The target was a PepSY domain-containing protein from Methylobacterium.

Target sequence: MTPRETGQIPPTALADGRVGADWMPAAEIRQRLLDTGYTSVTELKPDDGLWDGKGIKNGMEVRFHVDPRTGAMLSERADD

Starting nanobody, numbered sequentially along the chain: QVQLVETGGGSVQAGDSLTLSCAASERLLGIIRIGWYRQVPGKEREPVAALYLLIDKTNYADSVEGRFTISRDNAKNTMYLRMSSLKPEDTAVYYCAAKEITSFSKDYDYWGQGTQVTVSS

This is the structural model for those sequences.
């Protein structure tokens, strides 16, 4: 990623990358993704207060955001 | 096109309180993170506070923890930074920012124009 002008691309020093105690565990999130059509989950990490990751679905790489408490798919984007 | 607009800045004395507001020009749906940043001329913009909306968690820079509170009023589509016990070193231009749920970059998607806060001793 190329930085923008100074002062317009702020550092992420306050980002929260920790799993909360009431989060659905990564193993359960992974299994739910596989059950809904992913053939693999290649990345799954806590980021921005959600489960963030990527996997393979319909032969394409897909990025996703999953609600950490409900397991609901919040957004998906292929090909990024 | 969505714009964020900060208001509530101004000049105050050390020890005073001040609340900044940040309003969106249009309704923002699916926001996962909001933040406040500040910049002193000649220095890089630094993070002040962040709110992770899905888990309702706040993080603060060490220099403001215990004095500043970030919040959001969904009914008014407005974000806030309540600043208390202000010090001269809090003098800066303050910016609000928001990130959409559909964004997969580490950057915020929307930024405000900034509002000046000046704290005199």
């Amino acid at each position: 990623m190329t930085p923008r002008e100074t002062g317009q691309i702020p550092p992420t020093a306050l980002a929260d990358g920790r799993v909360g105690a009431d989060w659905m565990p990564a193993a359960e999130i992974r299994q739910r993704l596989l059950d809904t059509g992913y053939t693999s989950v290649t990345e799954l990490k806590p980021d921005d207060g959600l489960w963030d990751g990527k996997g393979i679905k319909n032969g394409m790489e897909v990025r996703f955001h999953v609600d950490p408490r409900t397991g609901a798919m919040l957004s998906e984007r292929a090909d990024d | 096109q969505v714009q964020l607009v900060e208001t509530g800045g101004g000049s105050v004395q050390a020890g005073d309180s001040l609340t900044l507001s940040c309003a969106a020009s249009e309704r923002l749906l699916g926001i996962i993170r909001i933040g406040w940043y500040r910049q002193v001329p000649g220095k890089e913009r630094e993070p002040v506070a962040a709110l992770y909306l899905l888990i309702d968690k706040t993080n603060y820079a060490d220099s403001v923890e215990g004095r500043f509170t970030i919040s959001r009023d969904n009914a008014k589509n407005t974000m806030y930074l309540r600043m208390s016990s202000l010090k001269p070193e809090d003098t800066a231009v303050y910016y609000c920012a928001a990130k959409e749920i559909t964004s997969f970059s580490k950057d915020y998607d929307y930024w405000g124009q900034g509002t000046q806060v000046t704290v005199s001793s």

Every structure here was predicted, and every change in binding was computed from those structures rather than measured.

## Candidate 1: Position 108

We began with Y108S, in the nanobody's CDR3, and predicted binding was stronger. Neither tyrosine nor serine made steady contact with the target. Elsewhere, binder R33 gained packing against target D48, binder I32 lost it, and framework Y37 lost its hydrogen bond to the backbone of target P11. That mixed exchange offered no clear explanation, but this candidate became the reference, the design to beat.

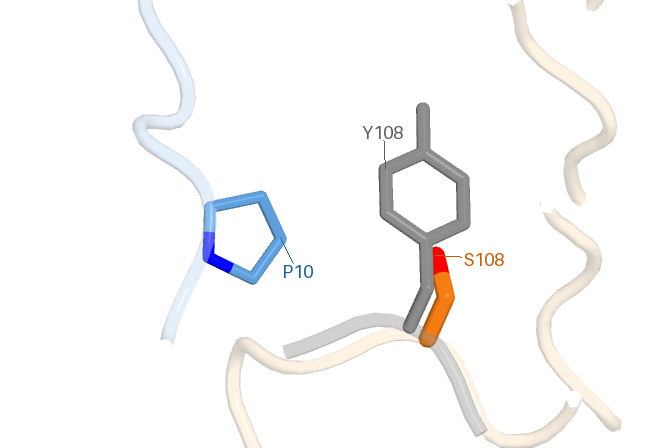
Y108S near target P10, with the old side chain in gray, the new one in orange and the target in blue. The close-ups each come from a single predicted structure, whose polar contacts are dashed; the description keeps to bonds found in a majority of the models.

## Candidate 2: Positions 32, 104 and 106

With I32T/F104L/K106N, computed binding went down sharply, and the reference stayed. Binder I32, in CDR1, had rested on target L50. In CDR3, F104 had lain against target R63, F64, H65 and R77, while K106 had no steady partner. The candidate could not be placed reliably on the target. Leucine may have been a poor substitute for a broad aromatic ring across those strands, though no single edit could be blamed.

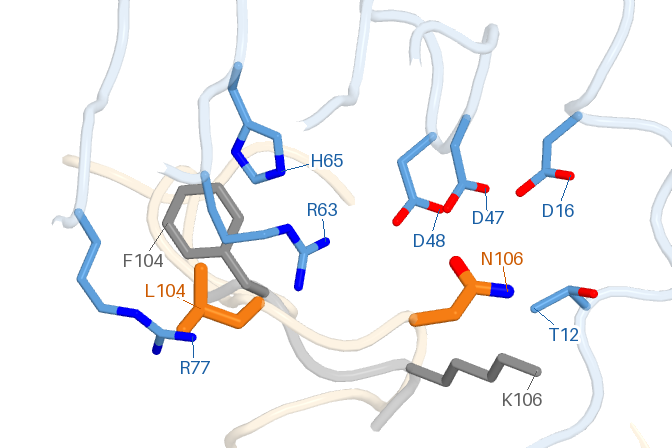
F104L/K106N laid onto the reference pose, with target residues including D48, R63, H65 and R77.

## Candidate 3: Positions 52, 103 and 107

Y52I/S103T/D107L made predicted binding much weaker and was dropped. In the reference, Y52 of CDR2 sat against target D16 and D48, while in CDR3, S103 grazed target H65 and D107 had no lasting contact. No dependable pose emerged to show the new contacts. Position 52 had the most packing to lose, and a side chain branching close to the backbone might have fitted badly there.

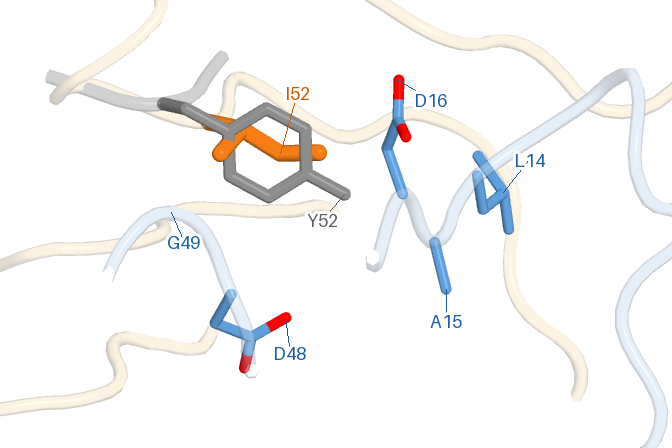
Y52I among target L14, A15, D16, D48 and G49.

## Candidate 4: Positions 32, 52 and 102

Next came I32A/Y52G/T102S, and computed binding fell far below the reference. All three edits shortened binder side chains: I32 had leaned on target L50, Y52 had met target D16 and D48, and T102 had brushed target S75. The new pose was too uncertain to read, but removing so much packing at once plausibly left gaps. The edits were discarded.

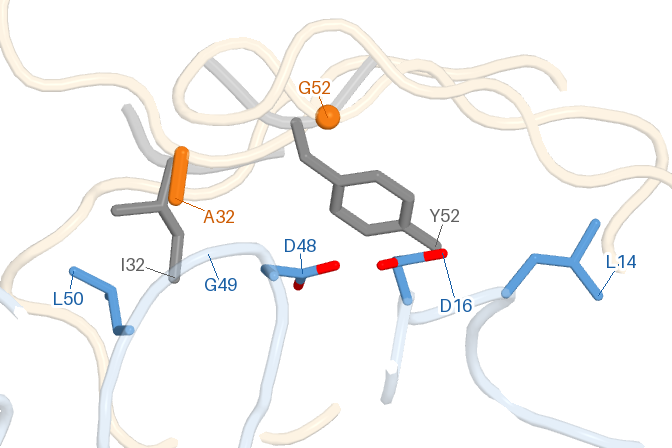
I32A/Y52G with target L14, D16, D48, G49 and L50.

## Candidate 5: Position 103

S103E, in CDR3, weakened predicted binding and was not kept. Serine had skimmed target H65; glutamate skimmed target L74 instead, and the nanobody shifted. Among the gains was a salt bridge from binder D56 to target R69. However, binder I101 lost its backbone hydrogen bond to target H65, and binder R33 and I55 lost packing on target D48 and G49, respectively. The longer, charged side chain may have cost more through this rearrangement than it returned.

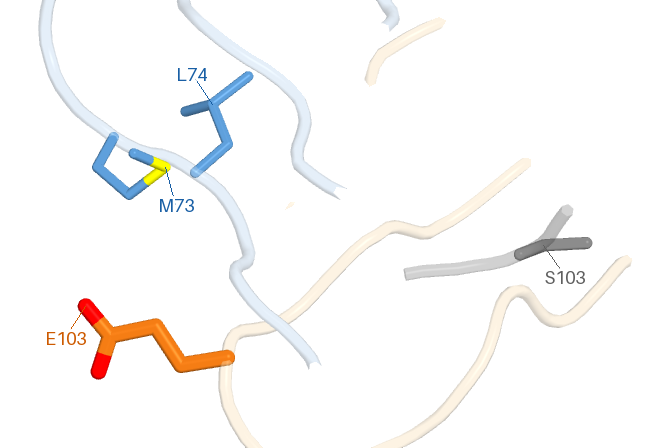
S103E near target M73 and L74, with the old binder laid onto the new pose.

## Candidate 6: Position 34

I34V left computed binding essentially unchanged. This CDR1 residue had no steady contact with the target in either form, so trimming one carbon presumably mattered little to the interface. The reference kept isoleucine.

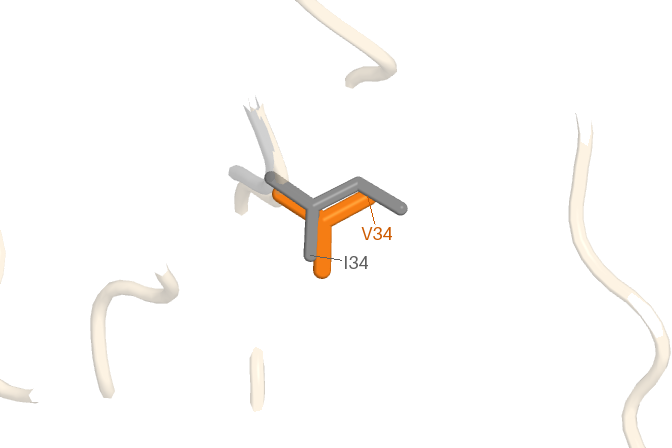
I34V, with no target residue close enough to draw.

## Candidate 7: Position 32

With I32T alone, predicted binding held about level, and the edit was not adopted. Threonine kept the packing on target L50 and added a hydrogen bond to the backbone of target D48. Binder T102 settled against target S75, but binder I101 lost its backbone hydrogen bond there, and binder I55 lost packing on target R69. These changes seemed to cancel, which suggested that candidate 2 had suffered from its CDR3 edits or from the combination.

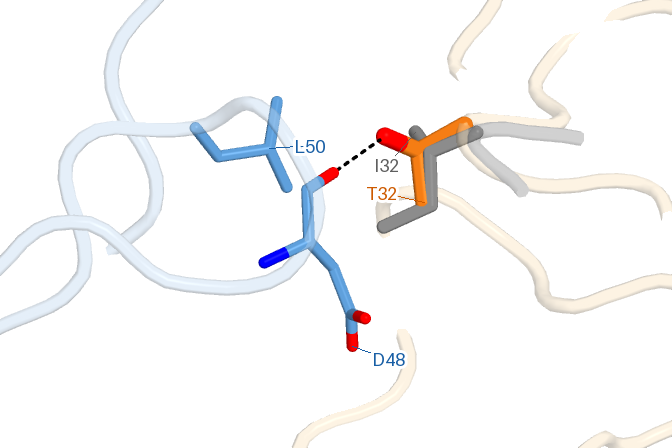
I32T beside target D48 and L50.

## Candidate 8: Position 54

After L54V, in CDR2, computed binding went up. Leucine had packed against target L50, whereas valine reached both L50 and L74. The pose shifted, and binder I55 picked up target P68. A shorter side chain thus touched more of the target, perhaps because it let the loop nestle into this hydrophobic patch. The reference now carried L54V/Y108S.

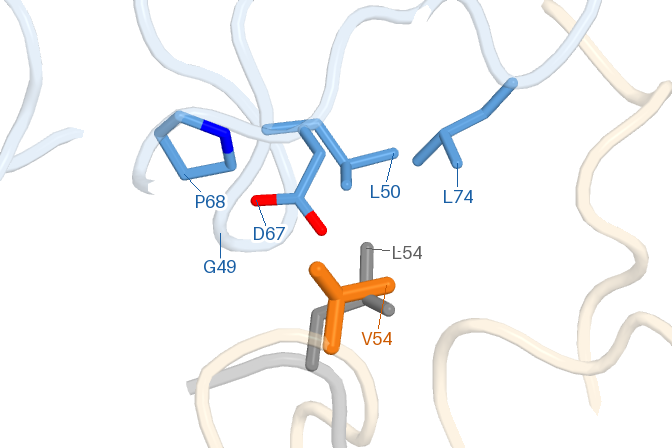
L54V with target G49, L50, D67, P68 and L74.

## Candidate 9: Position 107

D107E made no appreciable difference to predicted binding. The edit lengthened a CDR3 side chain while preserving its negative charge, and neither version engaged the target steadily. The reference stood.

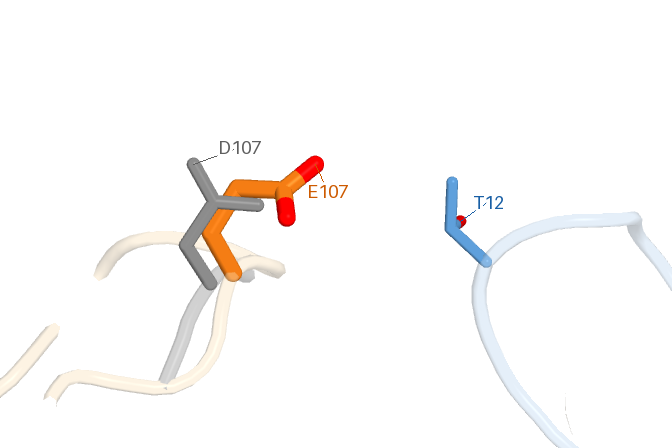
D107E near target T12.

## Candidate 10: Positions 32, 107 and 108

For I32V/D107E/S108I, computed binding stayed about the same. Binder V32 kept target L50 and added D48, while binder E107 and I108 both reached target P10 from previously unengaged positions. Binder Y52 also gained packing on target A15 and a hydrogen bond to its backbone. Extra contacts, then, did not guarantee a better prediction, and the reference was retained.

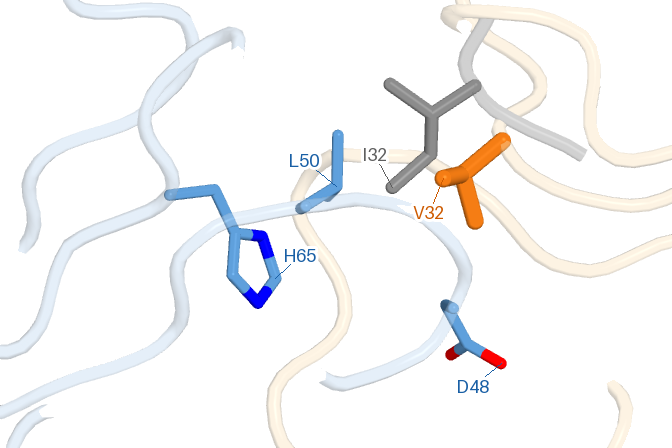
The I32V edit of this candidate, with target D48, L50 and H65.

## Candidate 11: Position 32

Taken by itself, I32V left predicted binding roughly where it had been. Valine rested on target L50 as isoleucine had, so the extra carbon appeared dispensable. The edit was not carried forward here.

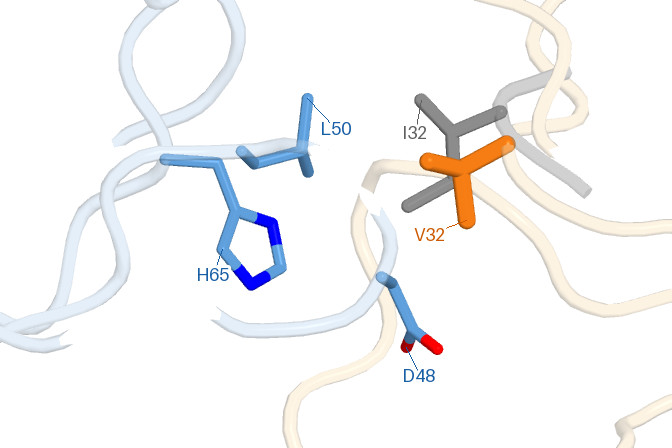
I32V alone, with target D48, L50 and H65.

## Candidate 12: Positions 32, 59 and 101

I32L/N59F/I101S sent computed binding steeply down and was set aside. Binder I32 had touched target L50, and N59, in CDR2, had touched target L14. In CDR3, I101 had packed against target L74 while its backbone hydrogen-bonded to target H65 and S75. Serine could have removed that hydrophobic support, or phenylalanine could have crowded the target's L14 loop. Without a trustworthy pose, the cause remained open.

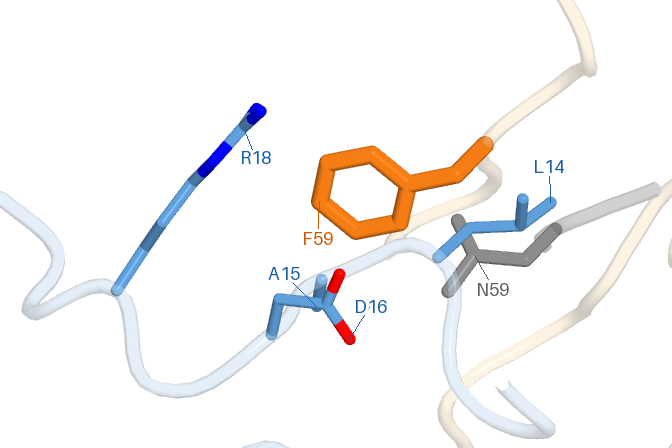
N59F with target L14, A15, D16 and R18.

## Candidate 13: Positions 29, 32 and 34

Predicted binding was about unchanged by L29S/I32A/I34V, all in CDR1. Binder positions 29 and 34 had no steady target partner before or after. At 32, packing on target L50 gave way to glancing contact with target D48 and L50. That packing seemed to contribute little, making I32A alone an unlikely explanation for candidate 4. The reference remained in place.

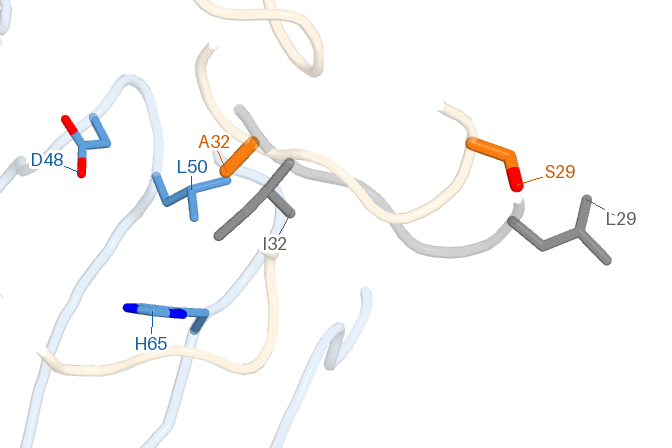
L29S/I32A with target D48, L50 and H65.

## Candidate 14: Positions 32, 52 and 108

I32V/Y52L/S108I gave stronger predicted binding and became the reference. Binder L52 preserved tyrosine's packing on target D16 and D48 but gave up its hydrogen bond to the backbone of target L14. Binder V32 touched target D48 as well as L50, and position 108 still had no steady contact. In CDR2, A50 gained packing on target L14, and K57 on target D16.

The smaller leucine may have let CDR2 sit closer to that target loop. The other two edits had appeared in candidate 10 without benefit, but Y52L was never tested alone, so the gain belonged to the set.

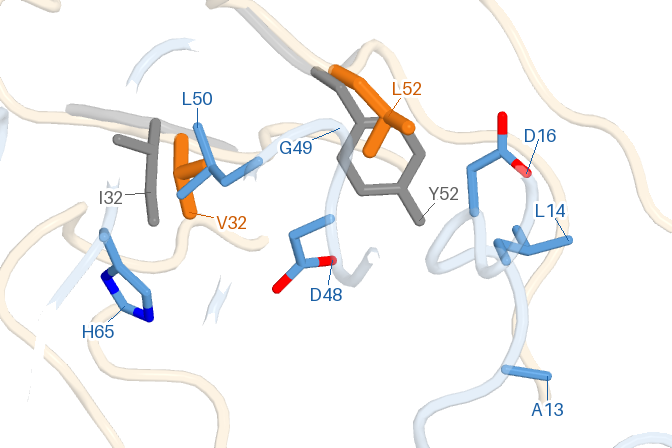
I32V/Y52L with target residues including L14, D16, D48 and L50.

## Candidate 15: Position 100

With E100K, computed binding hardly moved. Although the edit reversed a charge in CDR3, neither side chain held a contact with the target, which probably explained the tolerance. The reference kept glutamate.

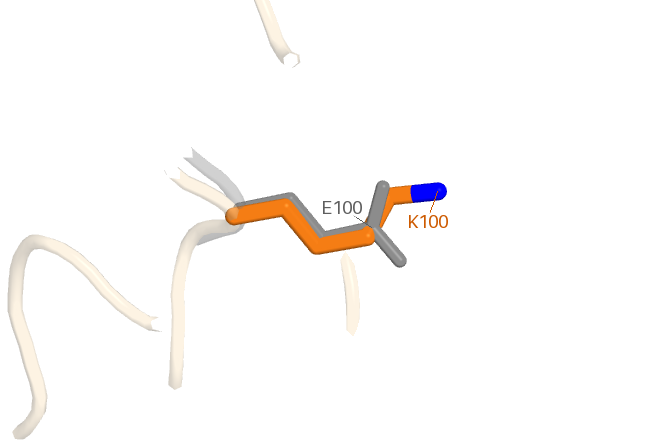
E100K, with no target residue near enough to show.

## Candidate 16: Positions 50, 57 and 59

A50W/K57Y/N59I, all in CDR2, lowered computed binding and was not kept. Binder A50 had packed on target L14, whereas tryptophan met target P10 and P11. Binder Y57 touched target L14, abandoning lysine's salt bridge and packing with target D16. Binder I59 lost asparagine's packing on target L14 and hydrogen bond to its backbone, and only grazed target M1, P3 and P11.

The pose moved, separating binder P47 from target L14 and binder L52 from target D16. Bulkier, more hydrophobic residues apparently could not replace the well-matched polar contacts along this loop.

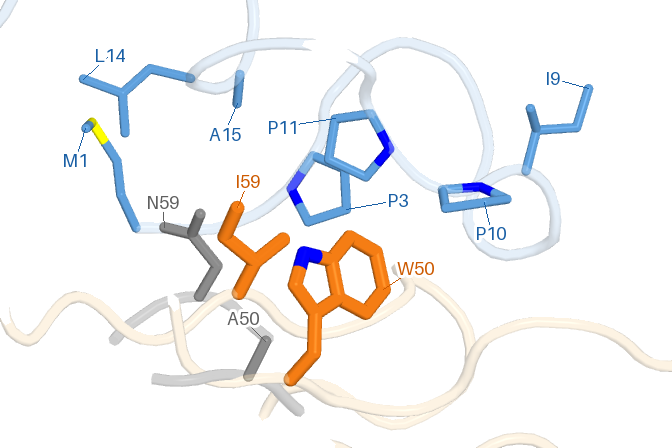
A50W/N59I with target residues including M1, P3, P10, P11 and L14.

## What the predictions favored

The best design was candidate 14, which differed from the start by I32V/Y52L/L54V/Y108I. Its predicted binding was much stronger than the starting nanobody's, and its interface was modelled with confidence.

Final sequence: QVQLVETGGGSVQAGDSLTLSCAASERLLGIVRIGWYRQVPGKEREPVAALLLVIDKTNYADSVEGRFTISRDNAKNTMYLRMSSLKPEDTAVYYCAAKEITSFSKDIDYWGQGTQVTVSS

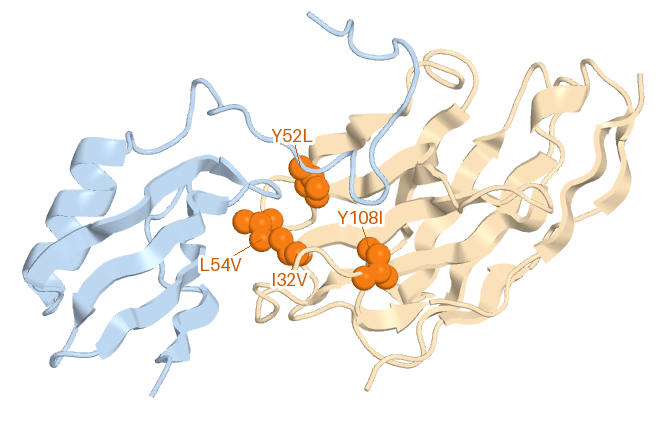
The whole final complex, with the target in pale blue, the binder in pale orange and side chains that differ from the start as orange spheres.

Against the target's strands, the predictions favored hydrophobic side chains: a compact valine at binder position 54 against target L50 and L74, binder I101 against target L74, and the ring of binder F104 across target R63, F64, H65, S75 and R77. Backbone hydrogen bonds tied binder I101 to target H65 and S75, and binder I55 to target R69.

Around the target's acidic residues, they favored keeping positive partners, with binder R33 and K99 paired to target D48 and binder K57 to target D16. Leucine sufficed at binder position 52 to touch both aspartates. Target L14 was held by binder P47, a small A50 and a polar N59 that bonded to its backbone.

Binder position 32 tolerated valine, threonine and alanine, and single edits at 34, 100 and 107 made little difference. Position 108 did better with serine than tyrosine, for unclear reasons, and ended as isoleucine. The predictions disfavored glutamate at 103, the bulky rebuilding of 50, 57 and 59, and combinations containing F104L, I101S, Y52I or Y52G, although none of those four edits was tested alone.